How does a small helical protein hold on to a surface that is both greasy and positively charged? This site, on a C_GCAxxG_C_C family protein from Clostridia, sets leucine, tryptophan and isoleucine beside arginine and lysines, with a loop offering polar backbone groups nearby. A binder has to cover the hydrocarbon while leaving the charges access to water or to a partner.

Target sequence: MGYGSELSNCAEEFMKQGDNCCEAVVRAANKVWNLELAPEAIAVTSLFKEGMDSGCTCGALVGMVMISGILKNRYGHSLNDKLAADLTSRFRTKFGSTCCRVICKQRSLWEKISRQGCIALTAKTAGMLEEVWADVRNNADQNLRDHTHAQ

Starting minibinder, 70 residues: SSPEEEEDYENYLHAKEMLEEFRANLALREAAGASSPEAAEMIRLLRLQIRRKKQDKRDYLERRAAKAAQ

In silico complex, binder last:
Amino acid sequence: MGYGSELSNCAEEFMKQGDNCCEAVVRAANKVWNLELAPEAIAVTSLFKEGMDSGCTCGALVGMVMISGILKNRYGHSLNDKLAADLTSRFRTKFGSTCCRVICKQRSLWEKISRQGCIALTAKTAGMLEEVWADVRNNADQNLRDHTHAQ
Amino acid sequence: SSPEEEEDYENYLHAKEMLEEFRANLALREAAGASSPEAAEMIRLLRLQIRRKKQDKRDYLERRAAKAAQ
């Protein structure tokens, strides 16, 4: 179960409330990890719905990359400049594509016609985000508290 | 053809395939009747998605016609 279930559950809840996939991932990370994102940082997720209204590029992947960009800027990551490619590769390996249209073909009828397919995808992507950052987040939680108090 | 035209055509083929699948499933479920709230919701969602896929097909054909007129 691990950390993936907490972020996954939070993203699932946001999706049930009507968030798009990108918004749900970003808001889940913000809430669970106390990132204190400015409202405008959340607002930029609004156009990453339904593959940017073009039926492709999954908004959940975009949200994962956006949060990873913030965390990389704050704390670094061992993959550094290769991080975005790694995230995209993990996503493609898990779901078969980065394209919503292609992923949809593999869904059950219920998942194709309802929000359930997108909800499940978003929750799993949030879990992936938590796994990618698990070691760094544990060290960053301790260092973040120390750095913010020292300032 | 260009990669963008190929992707656009693939989107059209996807919409056609989904529309055929949804129409076949709708026909079966309408014949069986909406005996439960879940069955009724399935019919409602199928009708909604059929409408969306019809519009996707129409949009593609309009874009293709516009290109042919250039």
């Amino acid at each position: 179960m691990g950390y993936g279930s907490e972020l996954s559950n939070c993203a699932e809840e946001f999706m049930k409330q009507g968030d798009n996939c990108c918004e749900a991932v970003v808001r889940a990370a913000n809430k669970v990890w106390n990132l204190e994102l400015a409202p405008e940082a959340i607002a930029v997720t609004s156009l990453f719905k339904e593959g940017m209204d073009s039926g492709c590029t999954c908004g959940a992947l975009v949200g994962m990359v956006m949060i990873s960009g913030i965390l990389k800027n704050r704390y670094g990551h061992s993959l550094n400049d290769k991080l975005a490619a790694d995230l995209t590769s993990r996503f493609r390996t898990k779901f078969g594509s980065t394209c919503c249209r292609v992923i949809c073909k593999q869904r059950s009828l219920w998942e194709k016609i309802s929000r359930q397919g997108c909800i499940a995808l978003t929750a799993k992507t949030a879990g992936m985000l938590e796994e990618v950052w698990a070691d760094v987040r544990n060290n960053a939680d301790q260092n973040l508290r120390d750095h913010t108090h020292a300032q | 053809s260009s990669p963008e035209e190929e992707e656009d055509y693939e989107n059209y083929l996807h919409a056609k395939e989904m529309l055929e699948e949804f129409r076949a499933n709708l026909a079966l479920r309408e014949a069986a009747g909406a005996s439960s709230p879940e069955a009724a919701e399935m019919i409602r969602l199928l009708r909604l998605q059929i409408r969306r896929k019809k519009q996707d097909k129409r949009d593609y054909l309009e874009r293709r016609a516009a290109k042919a007129a250039q």

All complexes here are modeled, and every outcome is a prediction drawn from them rather than a measurement. Each mutant is built on, and compared with, the best design so far, called the reference. Replacements are always in the binder.

At the start, the binder's first helix reaches target Arg101 through Asn11 and His14, and target Lys112 through Met18 and Glu21. Binder Phe22 lies against target Leu109, Lys112 and Ile113, while Asn25 also meets that leucine. From the second helix, Glu41, Met42, Leu45, Leu46 and Gln49 together cover target Trp110 and Ile113.

With p.Leu45Phe/p.Leu46Ala, predicted affinity falls sharply. In the reference, binder Leu45 rests against target Trp110, Ile113 and Ser114, and Leu46 also touches the isoleucine. The mutant cannot be placed reliably, so its contacts are unknown. A rigid ring may crowd one position while alanine leaves a gap at the next, but the effects cannot be separated.

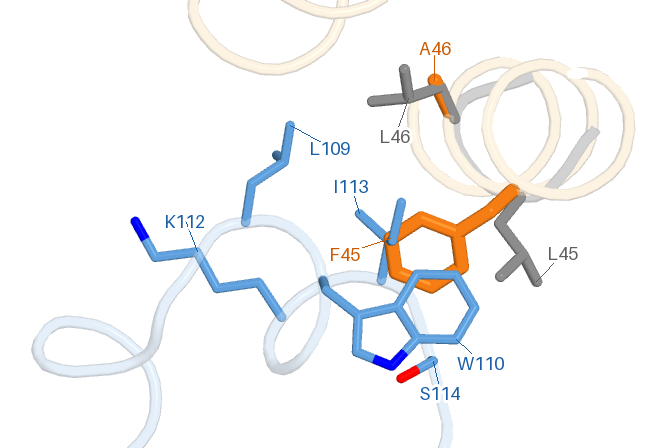
The p.Leu45Phe/p.Leu46Ala replacements are overlaid on the reference pose, with old side chains gray, new ones orange, and target Leu109, Trp110, Lys112, Ile113 and Ser114 blue. Here and below, any dashes link polar atoms that lie close in one sampled model; the text counts only contacts that most of the models share.

The mutant p.Asn25Ile/p.Gln49Trp brings a large fall in predicted affinity. The binder's original amides lie against target Leu109 and Ile113, respectively, and no dependable arrangement emerges without them. Hydrophobic neighbors might seem to invite hydrophobic replacements, but branching and bulk also have to fit.

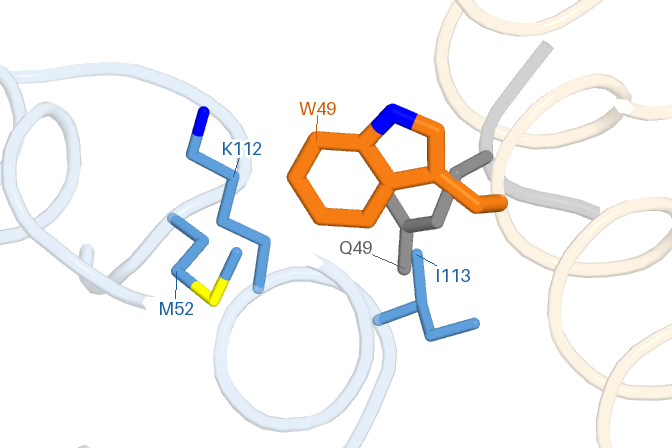
Replacement p.Gln49Trp is shown with target Met52, Lys112 and Ile113.

Under p.Glu7Asp/p.Asn11Gln/p.Leu45Val, predicted affinity falls. Binder Asp7 forms a salt bridge with target Arg101, which glutamate only grazes, but Gln11 gives up the hydrogen bond to that arginine and leans on target Ser54. The shorter Val45 no longer reaches target Ser114, and binder Met42 loses target Ile113. These losses apparently outweigh both the salt bridge and new packing of binder His14 and Glu21 against target Cys104 and Lys112.

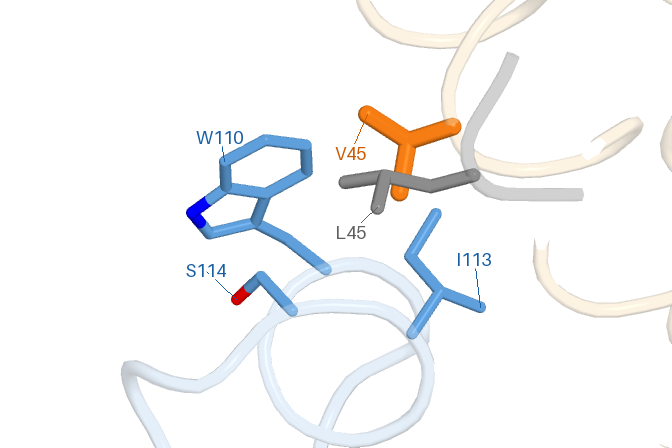
Replacement p.Leu45Val appears beside target Trp110, Ile113 and Ser114.

Introducing p.Glu21Phe/p.Phe22Leu/p.Leu45Ala makes predicted affinity fall steeply. Binder Phe21 cannot reproduce the glutamate's salt bridge to target Lys112, and the other replacements shrink side chains that flank target Ile113. The binding mode becomes uncertain, plausibly because charge pairing and hydrophobic cover are reduced together.

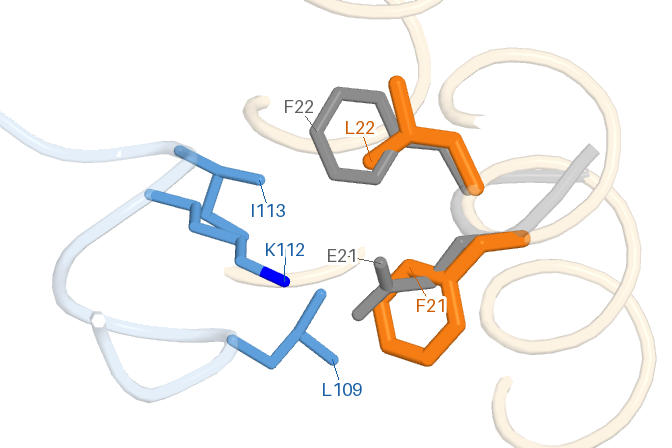
The p.Glu21Phe/p.Phe22Leu replacements are laid onto the reference pose near target Leu109, Lys112 and Ile113.

For p.Met18Arg/p.Gln49Leu, predicted affinity drops far below the reference. Binder Met18 normally lies along target Lys112, where arginine would bring like charges together. Leucine at binder position 49 removes an amide next to target Ile113. Either could hurt, and the model offers no trustworthy placement to decide between them.

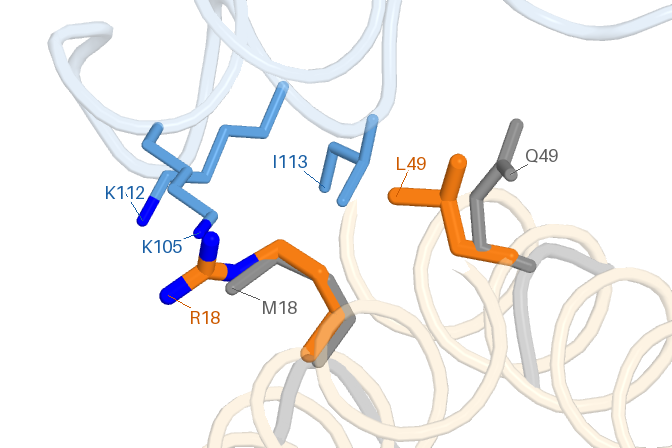
Target Lys105, Lys112 and Ile113 accompany p.Met18Arg/p.Gln49Leu, overlaid on the reference pose.

The pair p.Phe22Met/p.Glu41Phe lowers predicted affinity greatly. It exchanges the binder ring spanning target Leu109, Lys112 and Ile113 for a flexible chain, and puts a new ring where binder Glu41 meets target Trp110. Aromatic stacking is conceivable there, but no well-defined complex supports it.

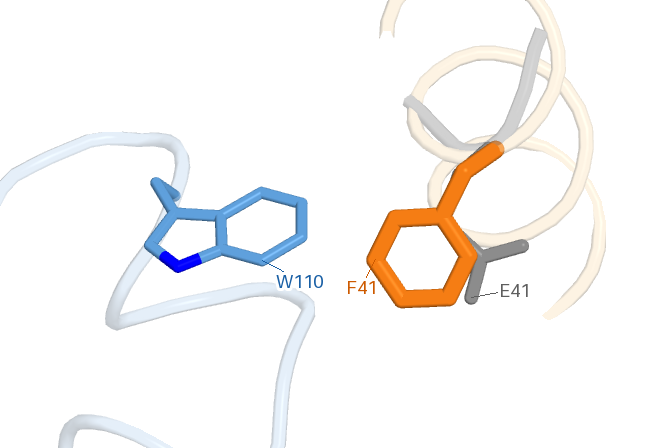
Replacement p.Glu41Phe is superimposed on the reference pose beside target Trp110.

When the binder carries p.Phe22Asn/p.Leu45Met, predicted affinity falls a long way. Its position on the target is unresolved. Small, polar Asn22 is probably a poor substitute for a ring against target Leu109 and Ile113, while Met45 keeps hydrophobic character but loses the branched shape that meets target Trp110.

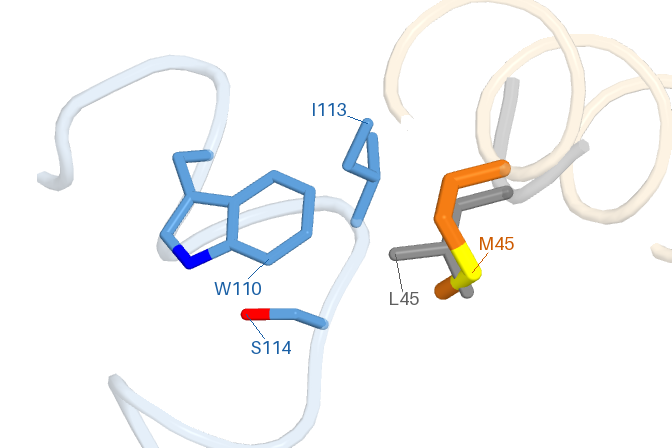
Target Trp110, Ile113 and Ser114 are drawn around p.Leu45Met.

With p.Glu7Asn/p.Lys67Leu, predicted affinity rises. Whereas binder Glu7 only brushes target Cys56 and Arg101, Asn7 hydrogen-bonds to both Arg101 and the backbone of target Ser54. An amide can donate as well as accept hydrogen bonds, which may suit this junction of loop and helix. Binder His14 also gains contact with target Cys104. Position 67 has no lasting target contact before or after, so Asn7 is the likelier contributor, though it is not tested alone. Both replacements pass into the new reference.

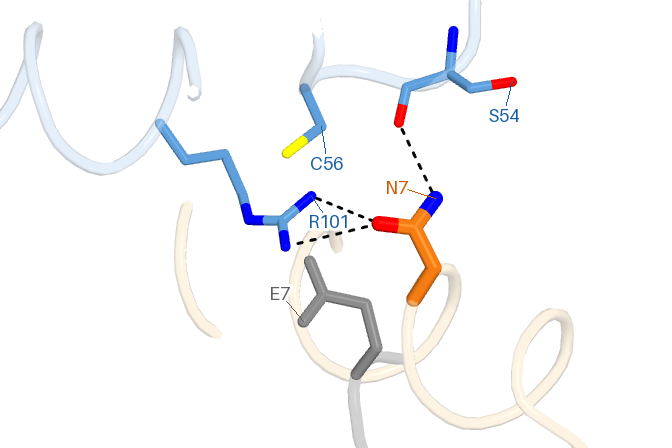
Replacement p.Glu7Asn is shown with target Ser54, Cys56 and Arg101.

Adding p.Glu10Tyr/p.Glu17Ala/p.Leu46Gly to this reference sends predicted affinity sharply down. Binder Glu10 ordinarily rests on target Arg101, Glu17 pairs with target Lys105, and Leu46 touches target Ile113. The mutant has no reliable placement. Removing acids near basic residues may be costly, and glycine both deletes a packing side chain and tends to loosen helices.

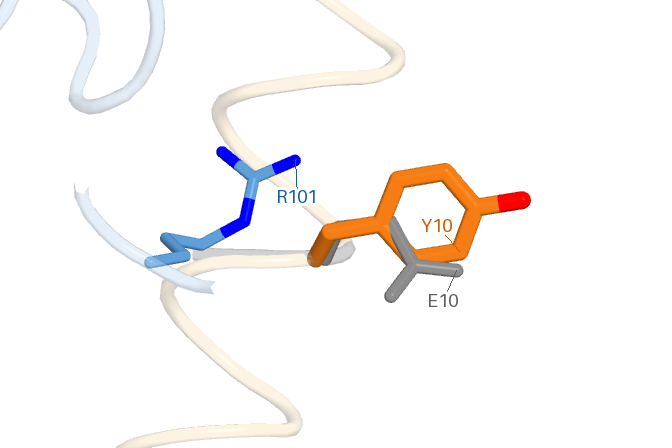
Replacement p.Glu10Tyr is overlaid on the reference pose next to target Arg101.

The mutant p.His14Phe/p.Ile43Arg shows a large fall in predicted affinity. In the reference, binder His14 lies against target Arg101 and Cys104, while Ile43 makes no persistent contact. The new complex is too uncertain to explain the result. Arginine might disturb the binder's own packing or add unwelcome positive charge, so the ring cannot be blamed on this evidence.

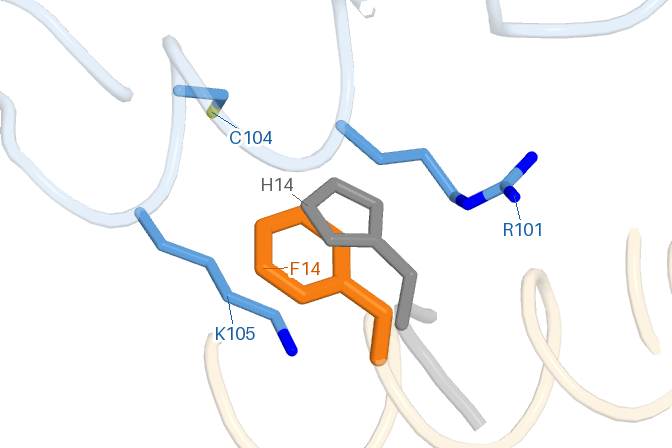
Replacement p.His14Phe is laid onto the reference pose with target Arg101, Cys104 and Lys105.

After p.Phe22Ser/p.Glu41Arg/p.Leu46Ala, predicted affinity plunges. Serine and alanine strip hydrocarbon from binder positions that cover target Ile113, and arginine reverses the charge beside target Trp110. No convincing binding mode remains, consistent with the earlier mutants that shrink Phe22 or Leu46.

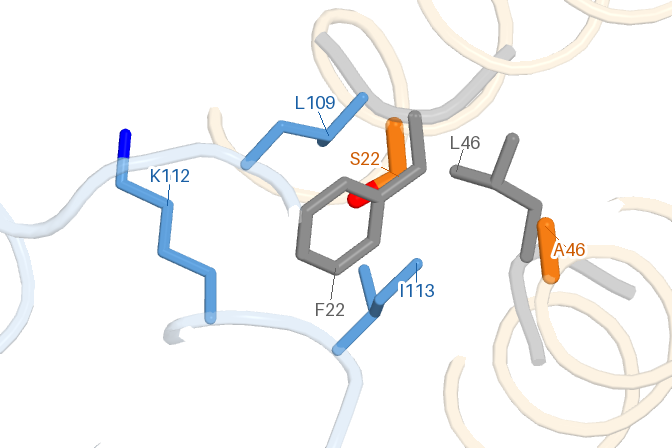
The p.Phe22Ser/p.Leu46Ala replacements sit on the reference pose by target Leu109, Lys112 and Ile113.

Combining p.Asn25Gly/p.Leu45Val/p.Leu46Met makes predicted affinity fall heavily. Binder Gly25 scarcely reaches target Leu109, and Val45 keeps target Ile113 but loses Trp110 and Ser114. Binder Met46 still meets the isoleucine and Glu21 gains target Leu109, yet Met42 loses both of these partners and Gln49 loses its hydrogen bond to the target's Ile113 backbone. The pattern suggests that local changes in shape loosen the whole hydrophobic patch.

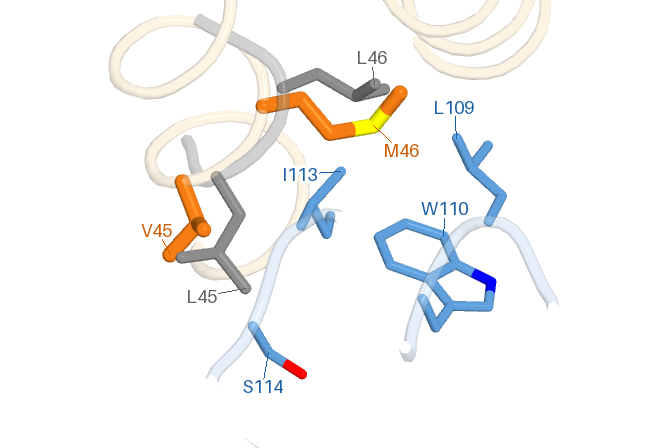
The p.Leu45Val/p.Leu46Met replacements appear with target Leu109, Trp110, Ile113 and Ser114.

For p.Glu41Leu/p.Leu46Met/p.Gln49Ile, the fall in predicted affinity is large. The original binder residues cover target Trp110 and Ile113, and their successors cannot be located with confidence. An isoleucine side chain cannot supply the hydrogen bond that Gln49 makes to the target backbone, which may be one reason that extra hydrophobicity does not help.

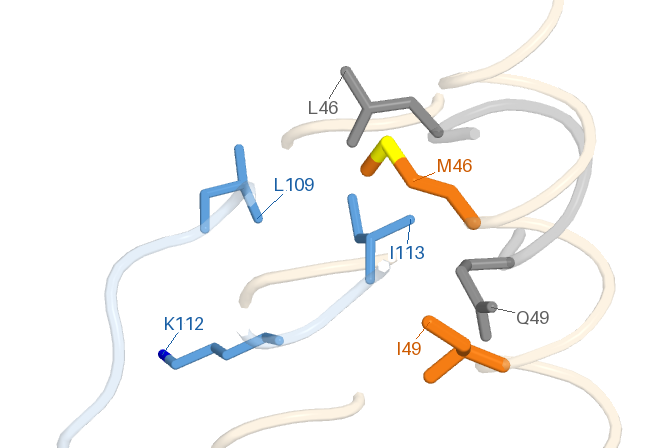
Target Leu109, Lys112 and Ile113 are shown with p.Leu46Met/p.Gln49Ile.

With p.Asn11Glu/p.His14Glu, predicted affinity falls steeply, even though both glutamates form salt bridges with target Arg101. Binder positions 7 and 11 lose their hydrogen bonds to the target's Ser54 backbone, and position 14 leaves target Cys104. Farther along, binder Glu17 and Met18 disengage from target Lys105 and Lys112. Concentrating acids on one arginine seems a poor trade for interactions spread along the helix.

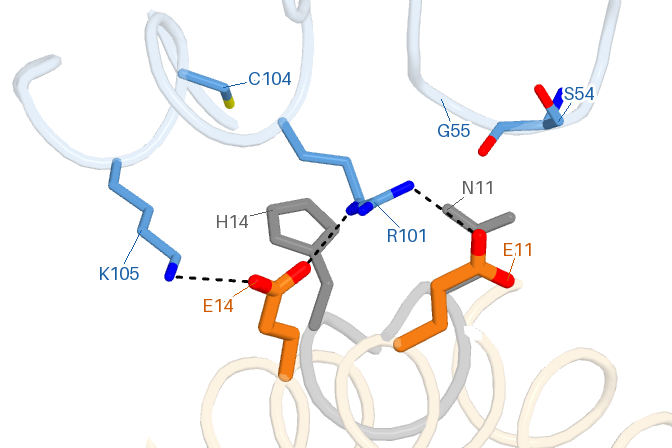
The p.Asn11Glu/p.His14Glu replacements are drawn with target Ser54, Gly55, Arg101, Cys104 and Lys105.

The mutant p.His14Leu/p.Leu46Gln/p.Arg52Asp has far lower predicted affinity. It removes the binder's flat ring from beside target Arg101 and Cys104, and puts a polar group where Leu46 meets target Ile113. Binder Arg52 has no stable target contact to lose. With the complex poorly defined, weaker packing is only a plausible explanation.

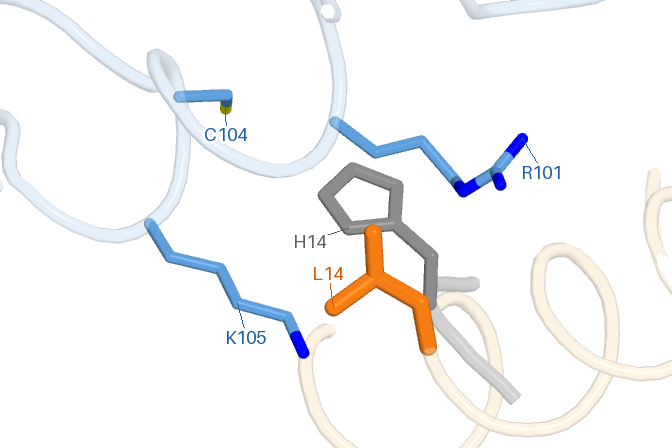
Replacement p.His14Leu is superimposed on the reference pose near target Arg101, Cys104 and Lys105.

Under p.Asn11Tyr/p.Glu21Tyr, predicted affinity falls by a wide margin. Both rings find surfaces: binder Tyr11 lies on target Ser54, Gly55 and Arg101, and Tyr21 on target Leu109 and Lys112. However, the hydrogen bonds of Asn11 and the salt bridge of Glu21 disappear, binder Asn7 releases the target's Ser54 backbone, and His14 loses target Cys104. Broader packing apparently cannot replace these polar interactions.

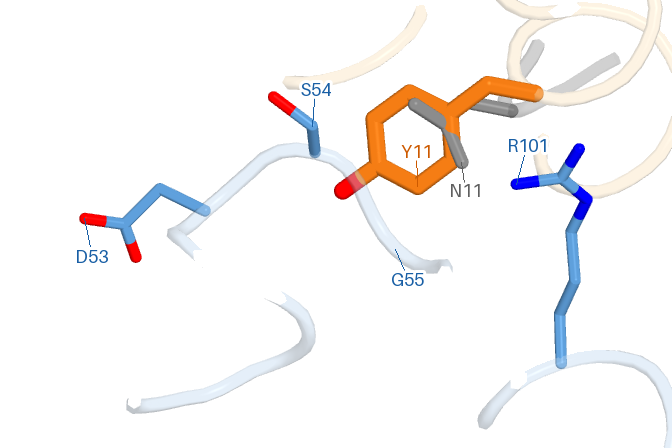
Replacement p.Asn11Tyr appears alongside target Asp53, Ser54, Gly55 and Arg101.

Introducing p.His14Phe/p.Arg29Leu/p.Gln49Asn makes predicted affinity rise. Binder Phe14 keeps target Arg101 and Cys104 and adds Lys105, plausibly because its ring suits the hydrocarbon stems of the basic side chains. The shorter Asn49 preserves both the packing and the backbone hydrogen bond at target Ile113. Binder Arg29 only skims target Leu109 and Leu29 has no sustained contact, though removing a positive charge may help near this basic site. Phe14 also occurs in the unfavorable pairing with Arg43, so its company matters, and no replacement earns sole credit. All three are kept.

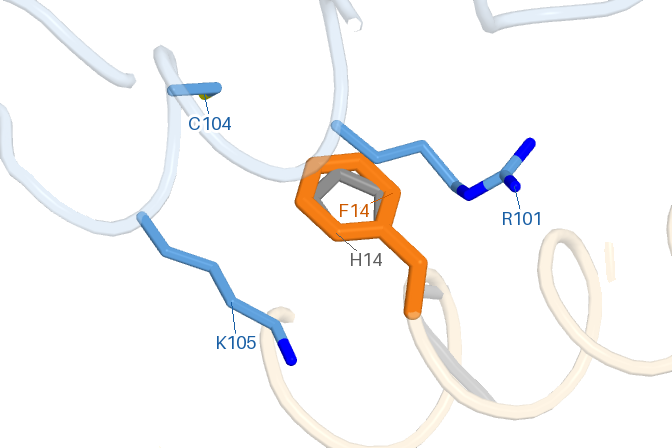
Replacement p.His14Phe is shown with target Arg101, Cys104 and Lys105.

The best design overall is p.Glu7Asn/p.His14Phe/p.Arg29Leu/p.Gln49Asn/p.Lys67Leu. Its predicted affinity is far above that of the start, and its interface is modeled with confidence.

Final sequence: SSPEEENDYENYLFAKEMLEEFRANLALLEAAGASSPEAAEMIRLLRLNIRRKKQDKRDYLERRAALAAQ

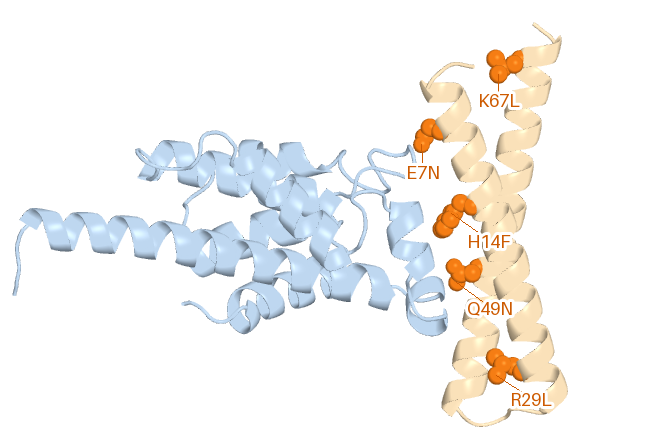
The whole final complex shows the target in pale blue and the binder in pale orange, with side chains that differ from the start as orange spheres.

At the polar end of this site, the predictions favor short amides: binder Asn7 and Asn11 each link the target's Ser54 backbone to its Arg101. Along the first helix, they favor a ring at position 14 against target Arg101, Cys104 and Lys105, glutamates at 17 and 21 paired with target Lys105 and Lys112, and uncharged Met18 alongside the latter lysine.

Over target Leu109, Trp110 and Ile113, the favored binder keeps a hydrophobic cluster of Phe22, Met42, Leu45 and Leu46, bordered by polar Asn25 and Glu41, with an amide at 49 bonded to the target backbone. Because replacements come in groups, these preferences remain inferences. The predictions argue against shrinking that cluster or making it polar, making its border greasy, adding positive charge, and trading backbone hydrogen bonds for bulk or for extra salt bridges to target Arg101.